# A helical minibinder against a Brussowvirus GIY-YIG domain

The binder covered a helix and the loop that follows it, near the C-terminus of a GIY-YIG domain-containing protein from an unclassified Brussowvirus. This surface has a hydrophobic centre, with lysines at one end and polar loop residues at the other.

Target sequence: MNLKIYSITNKINNKKYIGVTKDLDTRKRKHFWELKNNRHSNEKLQRDCNVFGASALEVEILEELKYATKKEGFKKEVFYIGKYNSCDDGYNMSY

Starting binder, 68 residues: SLKDYVDVAEEFVGDPKMEQAFRYVLAKALINYGLIDEILKYVSKKNQKAFKKALKEVEKELKKRKKQ

Predicted starting complex, target first:
Amino acid sequence: MNLKIYSITNKINNKKYIGVTKDLDTRKRKHFWELKNNRHSNEKLQRDCNVFGASALEVEILEELKYATKKEGFKKEVFYIGKYNSCDDGYNMSY
Amino acid sequence: SLKDYVDVAEEFVGDPKMEQAFRYVLAKALINYGLIDEILKYVSKKNQKAFKKALKEVEKELKKRKKQ
């Protein structure tokens, strides 16, 4: 499958959310619809969207994978989470 | 699959810069498959101690987040 590893970055505080999807256009629309309607399941991201506005959030493609397995996509997601510390210092769920 | 989570986690275990990545994978494994002993069945002998310690810590943290 073709996968995109992407970030949602808050331009004001530089916090990141790392995600993986087959269809970034659809995923972006869902993210922003939920955020603008105060219905996003990610509490940290929803809170910052309410404080800074949706216009502070920028989506970027970090990497594209062609003919990837789910495992390969997951490995890349995990790599970028580690690279950007997006759990402790961002919007991915902390543990 | 559980094996896939373990395989990915073993690539990051022991790297201080990737500790969040390692714990993130362990949390996903626990959420989806539930049991430390089942996860450890797939873990290499050299990584058993590190995984067991980290899995107990992550499991404790996940239980805190579910508390009301």
């Amino acid at each position: 499958m073709n996968l995109k590893i992407y970030s949602i970055t808050n331009k004001i505080n530089n916090k990141k959310y790392i995600g993986v999807t087959k269809d970034l256009d659809t995923r972006k629309r869902k993210h922003f619809w939920e955020l603008k309607n105060n219905r996003h399941s990610n509490e940290k991201l929803q809170r910052d969207c309410n404080v800074f506005g949706a216009s502070a959030l920028e989506v970027e493609i970090l990497e594209e994978l062609k003919y990837a397995t789910k495992k390969e996509g997951f490995k890349k997601e995990v790599f970028y989470i580690g690279k950007y510390n997006s759990c402790d210092d961002g919007y991915n769920m902390s543990y | 699959s559980l094996k896939d989570y373990v395989d990915v986690a073993e690539e990051f275990v022991g790297d201080p810069k990737m500790e969040q990545a390692f714990r993130y994978v362990l949390a996903k494994a626990l959420i989806n498959y539930g049991l430390i002993d089942e996860i450890l069945k797939y873990v290499s002998k050299k990584n058993q101690k590190a995984f067991k310690k980290a899995l107990k810590e992550v499991e404790k943290e996940l239980k805190k987040r579910k508390k009301q």

The binder's first two helices lay over target Phe74 and Val78, the first reaching Lys71 and Lys75, the second Asn85 and Asp88. All structures and outcomes here came from computation, and none was measured. Each trial was compared with the parent, the best design up to that point.

## Trial 1: Ala21 to Asn

Changing Ala21 to Asn brought a predicted loss of affinity. Ala21, in the binder's second helix, rested on target Val78. Asn kept that contact and hydrogen-bonded to the Val78 backbone, but binder Val8, Met18 and Gln20 lost packing against target Val78, Gly82 and Asn85, respectively. The larger side chain probably wedged the surfaces apart.

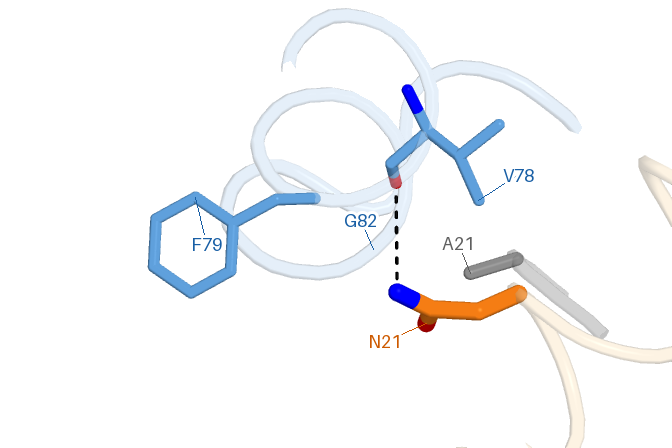
Ala21 to Asn near target Val78, Phe79 and Gly82, with the old side chain gray, the new one orange and target residues blue. The close-ups each come from a single predicted structure, whose polar contacts are dashed; the text goes by what most predictions agree on, which may be fewer bonds.

## Trial 2: Lys17 to Asn

With Lys17 changed to Asn, the binder's predicted grip stayed about the same. Either residue in this binder loop position only grazed target Gly82, so the charge apparently mattered little. The change was not kept.

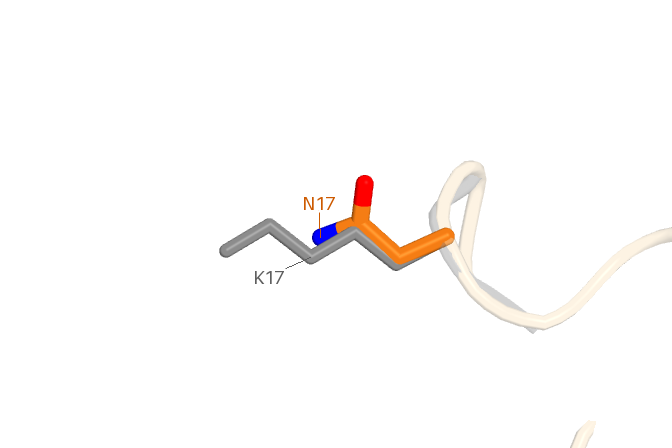
Lys17 to Asn, with no target residue near enough to be drawn.

## Trial 3: Gln20 to Arg, Arg23 to Met, Tyr24 to His

Putting Gln20 to Arg, Arg23 to Met and Tyr24 to His into the parent greatly loosened its predicted grip. No reliable binding pose emerged. Arg23 had only brushed target Tyr95, but Gln20 had hydrogen-bonded to the target's Asn85, Cys87 and Asp88, and Tyr24 to Glu77 while lying on Val78, Ile81 and Cys87. Disturbing both networks was the likely cost.

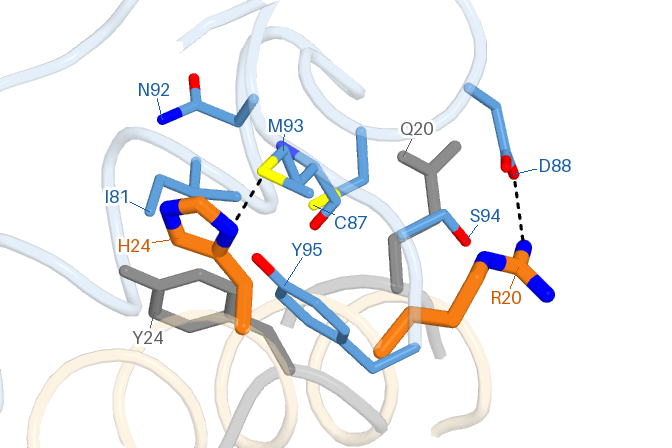
Tyr24 to His and Gln20 to Arg near target Ile81, Cys87, Asp88 and Tyr95.

## Trial 4: Glu11 to Arg, Ala21 to Leu, Val58 to Phe

For Glu11 to Arg, Ala21 to Leu and Val58 to Phe, the predicted verdict was much worse. The binder could not be placed with confidence. Arg would face target Lys75 with a like charge where Glu11 had made a salt bridge, and Leu could crowd Val78. Val58, in the binder's fourth helix, had scarcely reached target Tyr95. The three effects could not be separated.

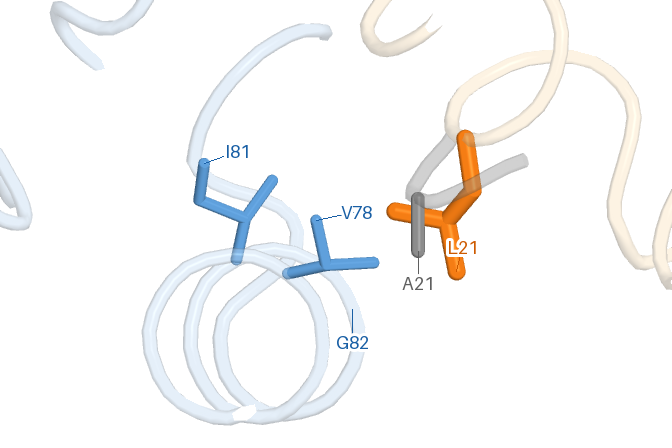
Ala21 to Leu near target Val78, Ile81 and Gly82.

## Trial 5: Phe12 to Lys, Arg23 to Lys, Val58 to Leu

Phe12 to Lys, Arg23 to Lys and Val58 to Leu appeared to leave predicted affinity far lower. Binder Lys23 and Leu58 now packed against target Tyr95, and Ile31 against Met93, but Lys12 hardly reached Val78, where Phe12 had rested. These peripheral gains probably could not repay the loss of a central hydrophobic contact.

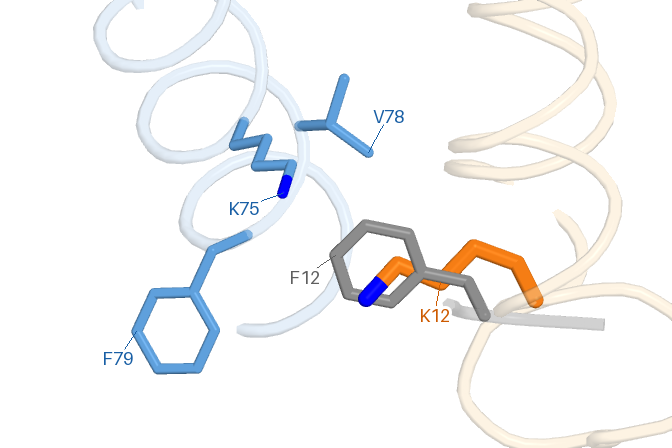
Phe12 to Lys near target Lys75, Val78 and Phe79.

## Trial 6: Tyr5 to Trp

Tyr5 to Trp registered as a loss in predicted affinity. Both rings, on the binder's first helix, lay against target Phe74, so the contacts did not explain the difference.

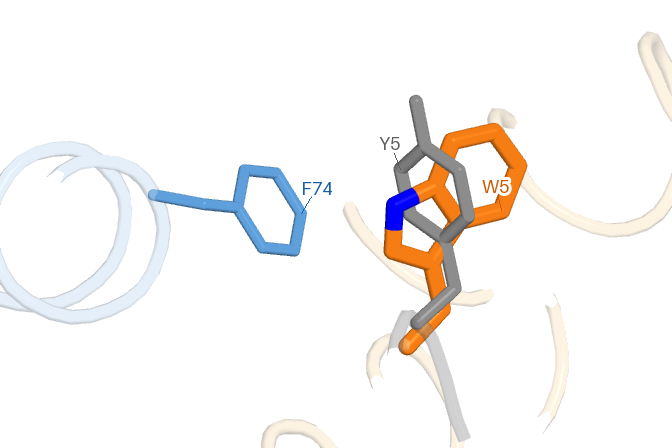
Tyr5 to Trp beside target Phe74.

## Trial 7: Asp4 to Glu, Met18 to Gln, Gln20 to Met

The binder was altered by Asp4 to Glu, Met18 to Gln and Gln20 to Met, and its modelled grip loosened sharply. Glu4 lost the salt bridge to target Lys71, Gln18 left Phe79 and Gly82, and Met20 merely skimmed the loop that Gln20 had hydrogen-bonded. Binder Val8 also came off target Val78. The damage may have been cumulative.

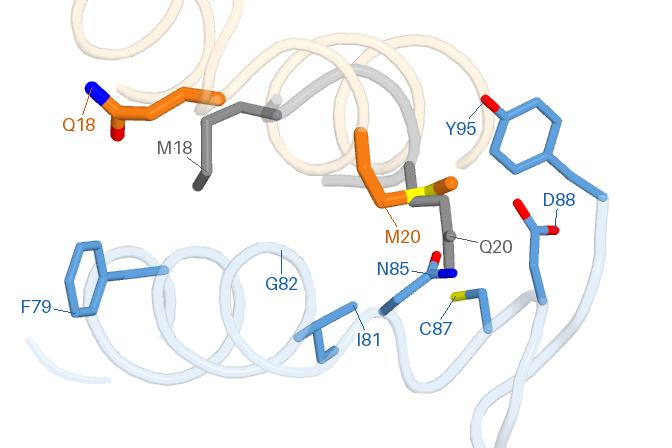
Gln20 to Met and Met18 to Gln near target Phe79, Gly82, Asn85 and Asp88.

## Trial 8: Val8 to His

Introducing Val8 to His greatly weakened the parent's predicted hold. Val8, on the first helix, had nestled among target Phe74, Lys75 and Val78, whereas His gave no dependable pose. A larger, polar ring presumably fitted this hydrophobic niche poorly.

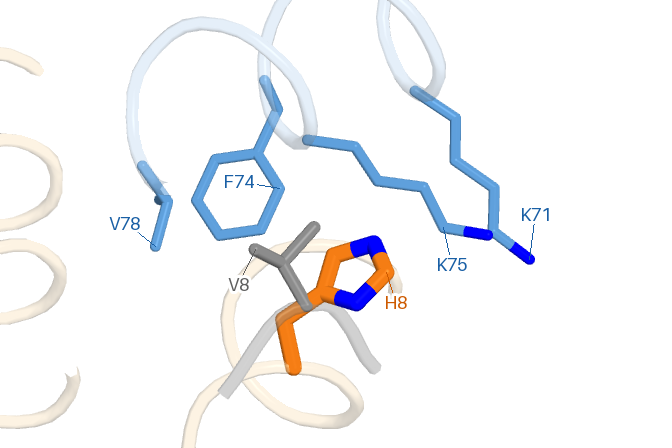
Val8 to His among target Lys71, Phe74, Lys75 and Val78.

## Trial 9: Ala21 to Glu

Ala21 to Glu was, in short, far worse for predicted binding. Glu still touched target Val78, but binder Val8, Met18 and Gln20 lost the same contacts as with Asn, while Lys28 and Ile31 picked up target Met93. This suggested that bulk again displaced the binder, with a charge against a hydrophobic surface perhaps adding to the cost.

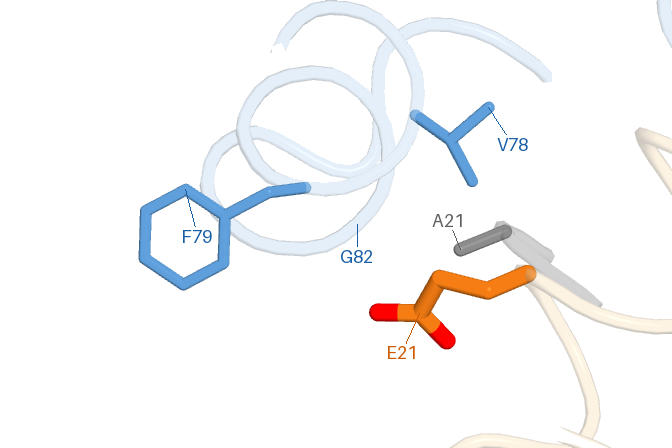
Ala21 to Glu near target Val78, Phe79 and Gly82.

## Trial 10: Val8 to Asp

Val8 to Asp seemed to leave computed affinity much lower. No trustworthy pose was found, despite the target lysines nearby. Asp is close to Val in size, so together with His it suggested that the niche between target Phe74 and Val78 needed a nonpolar occupant.

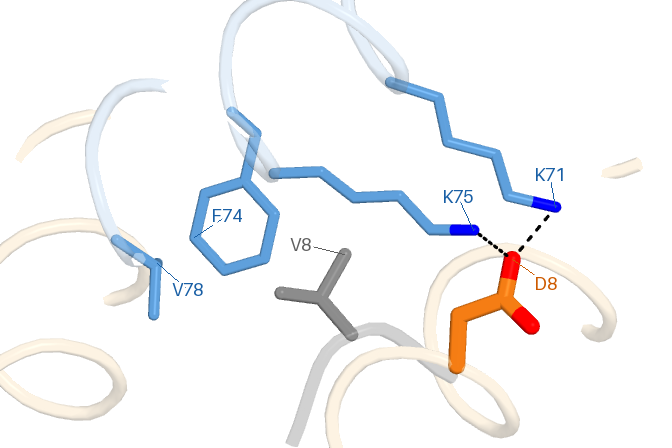
Val8 to Asp among target Lys71, Phe74, Lys75 and Val78.

## Trial 11: Met18 to Arg

Met18 to Arg was marked by a predicted drop in affinity. Met had reached from the binder loop onto target Phe79 and Gly82, while Arg, like Gln earlier, made no lasting contact. That patch apparently preferred a hydrophobic side chain.

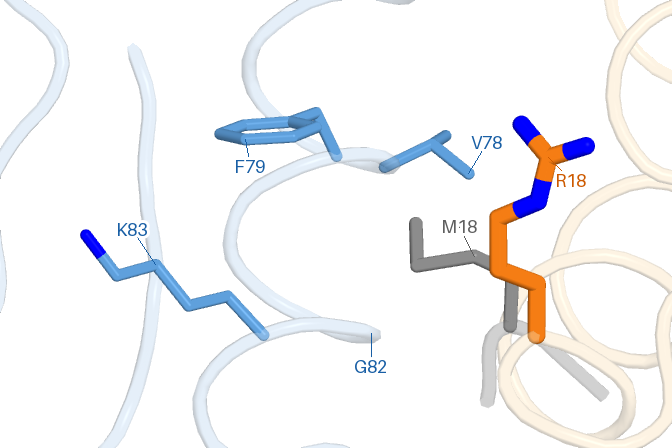
Met18 to Arg near target Val78, Phe79, Gly82 and Lys83.

## Trial 12: Gln20 to Leu

Changing Gln20 to Leu slackened the binder's predicted grip. Leu touched target Asn85 but could not replace the amide's hydrogen bonds to Asn85, Asp88 and the loop backbone. Binder Tyr24 also lost its bond to target Glu77, and Val8 and Met18 slipped off Val78 and Gly82. Gln20 therefore seemed to help seat the whole binder.

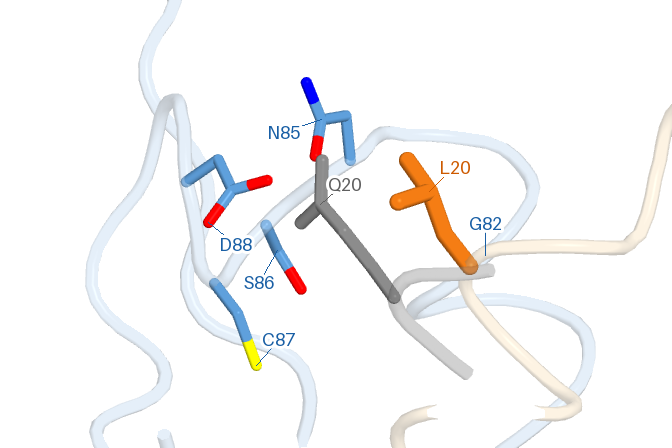
Gln20 to Leu near target Asn85, Cys87 and Asp88.

## Trial 13: Val25 to Ala, Ser44 to Lys, Arg65 to Lys

Adding Val25 to Ala, Ser44 to Lys and Arg65 to Lys to the parent improved its predicted grip. Ala25, on the second helix, still met target Phe74 and Val78. Loop position 44 stayed off the target, and position 65, in the fourth helix, remained marginal near target Met93. A smaller residue at 25 may have allowed closer seating, but no variant isolated it. This design became the parent.

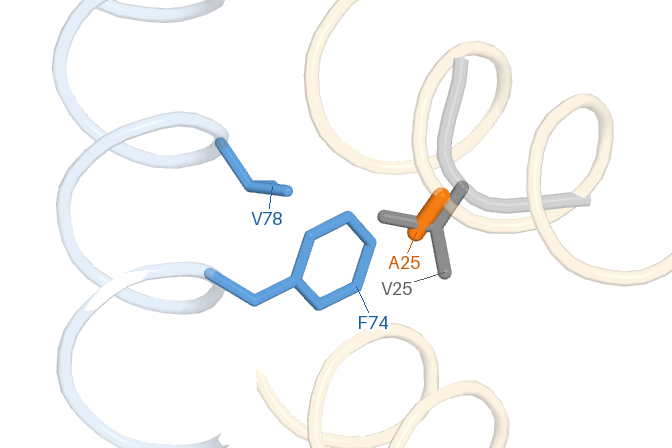
Val25 to Ala beside target Phe74 and Val78.

## Trial 14: Ala21 to Gly

In a word, the prediction for Ala21 to Gly was better. Gly only lightly touched target Val78, Ile81 and Gly82. Binder Phe12 gained packing on target Lys75, and Tyr24 exchanged Val78 for Met93. Glycine usually costs helix stability, but given the results with Asn and Glu, the extra room probably let the helices settle together. The change was carried forward.

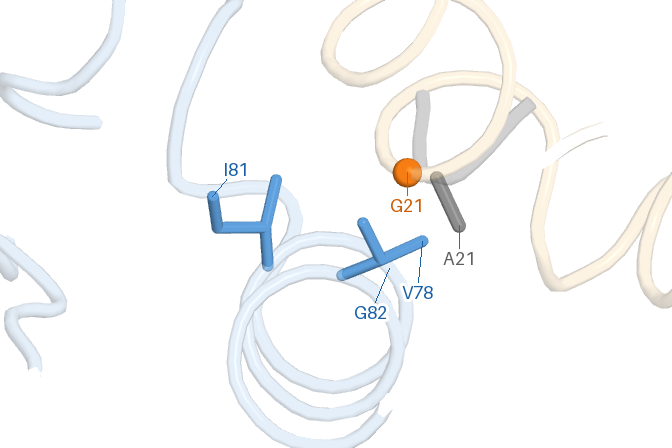
Ala21 to Gly near target Val78, Ile81 and Gly82.

## Trial 15: Glu11 to Gln, Tyr24 to Arg, Lys65 to Arg

Glu11 to Gln, Tyr24 to Arg and Lys65 to Arg appeared to lower predicted affinity steeply. The binder's placement became uncertain. Gln could not keep the salt bridge to target Lys75, and Arg24 removed a ring that had touched Phe74, Glu77, Ile81, Cys87 and Met93. Either seemed a likelier cause than the reversion at peripheral position 65.

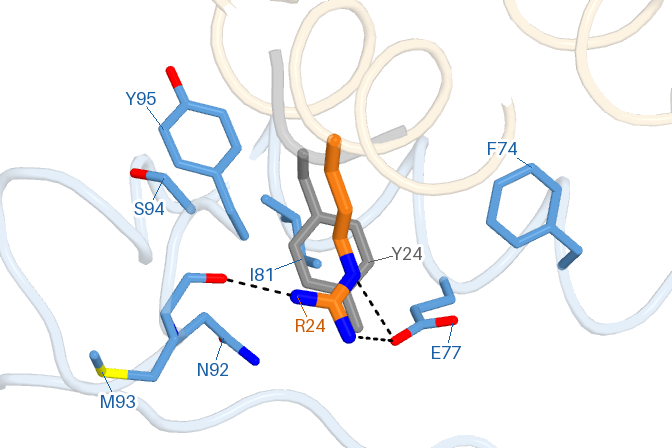
Tyr24 to Arg near target Phe74, Glu77, Ile81 and Met93.

## Trial 16: Asp4 to Tyr, Gln20 to Arg, Tyr24 to Phe

Asp4 to Tyr, Gln20 to Arg and Tyr24 to Phe together signalled a predicted affinity loss. Tyr4 added target Phe74 to its Lys71 contact. Arg20 traded the loop hydrogen bonds for a salt bridge to Asp88, and Phe24 packed broadly but lacked the hydroxyl that had bonded to Glu77. The new contacts apparently did not make up for those hydrogen bonds.

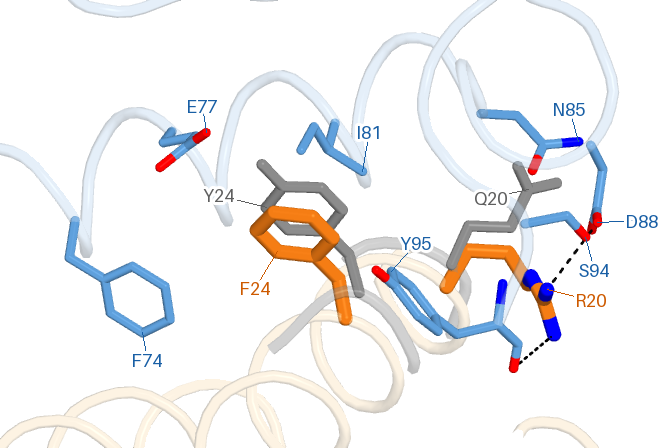
Tyr24 to Phe and Gln20 to Arg near target Phe74, Glu77, Asn85 and Asp88.

## Trial 17: Asp7 to Thr, Tyr24 to Lys, Ala25 to Phe

With Asp7 to Thr, Tyr24 to Lys and Ala25 to Phe, the binder's expected grip became far looser. No convincing pose remained. Thr removed the charge paired with target Lys71, Lys24 gave up the aromatic ring, and Phe25 put bulk where Ala had fitted against target Phe74. Any of these could have contributed.

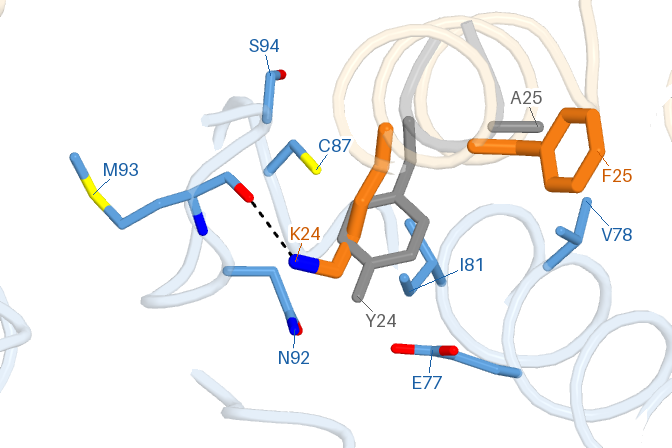
Tyr24 to Lys and Ala25 to Phe near target Glu77, Val78, Ile81 and Met93.

## Trial 18: Tyr5 to Trp, Ala25 to Ile, Lys28 to Arg

Grafting Tyr5 to Trp, Ala25 to Ile and Lys28 to Arg onto the parent greatly reduced its predicted hold. All three positions still met target Phe74. Ile25 added Val78, and Arg28 added Met93 and a salt bridge to Glu77, yet binder Val8 lost target Val78 and gained Lys71. Crowding around Phe74 may have shifted the first helix, and Trp5 had already been unfavorable alone.

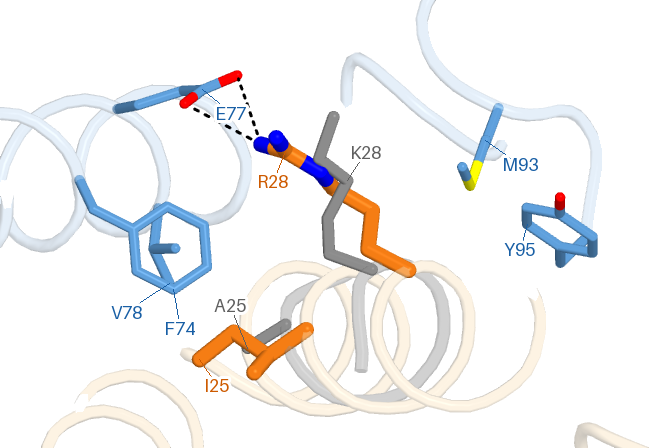
Lys28 to Arg and Ala25 to Ile near target Phe74, Glu77, Val78 and Met93.

## Trial 19: Glu11 to Leu, Tyr24 to Ser, Lys28 to Glu

Glu11 to Leu, Tyr24 to Ser and Lys28 to Glu added up to much worse predicted binding. The complex could not be modelled reliably. Leu could not form the salt bridge to target Lys75, Ser was probably too short to cover the surface under Tyr24, and Glu28 may have been repelled by target Glu77.

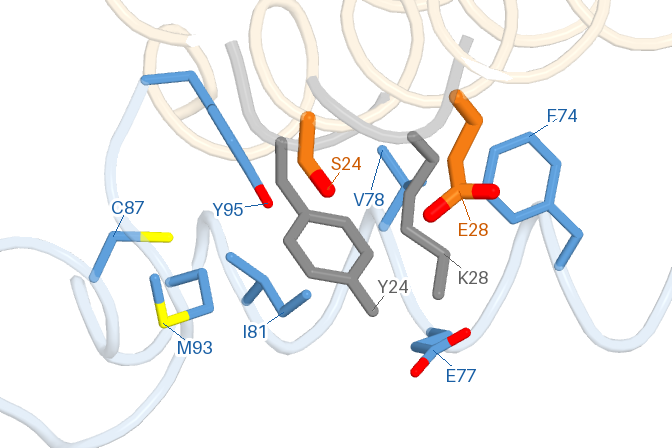
Tyr24 to Ser and Lys28 to Glu near target Phe74, Glu77, Ile81 and Met93.

## The final design and what the target wants

The best design came from trial 14 and carried Ala21 to Gly, Val25 to Ala, Ser44 to Lys and Arg65 to Lys. Its interface was modelled with confidence, and its predicted binding was far better than that of the starting binder.

Final sequence: SLKDYVDVAEEFVGDPKMEQGFRYALAKALINYGLIDEILKYVKKKNQKAFKKALKEVEKELKKKKKQ

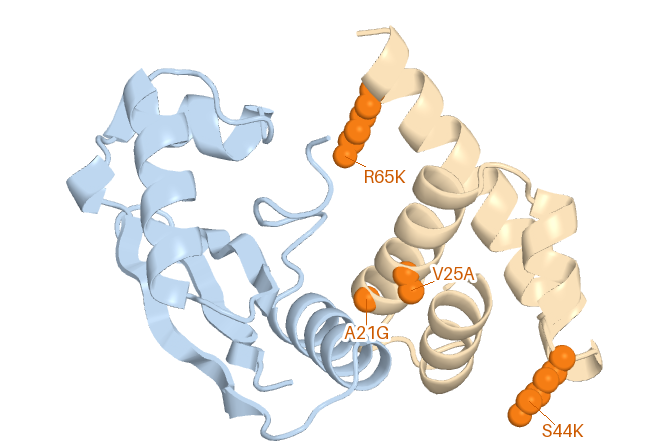
The final complex, with the target pale blue, the binder pale orange and side chains that differ from the start as orange spheres.

The predictions favored a close hydrophobic fit over target Phe74, Val78 and Phe79, supplied by binder Tyr5, Val8, Phe12 and Met18. They favored very little side chain on the binder's second helix opposite the target helix: Gly at 21 and, less certainly, Ala at 25.

Around that centre, they favored Gln20 for hydrogen bonds to the target's Asn85 to Asp88 loop, and Tyr24 for its ring and its bond to target Glu77. Acidic binder residues at 7 and 11 paired with target Lys71 and Lys75. The evidence for positions 7, 11, 12 and 24 came only from combined changes.

The predictions argued against polar residues at binder positions 8 and 18, Trp at 5, bulk at 21, and gaining contacts at the rim at the expense of packing on target Val78.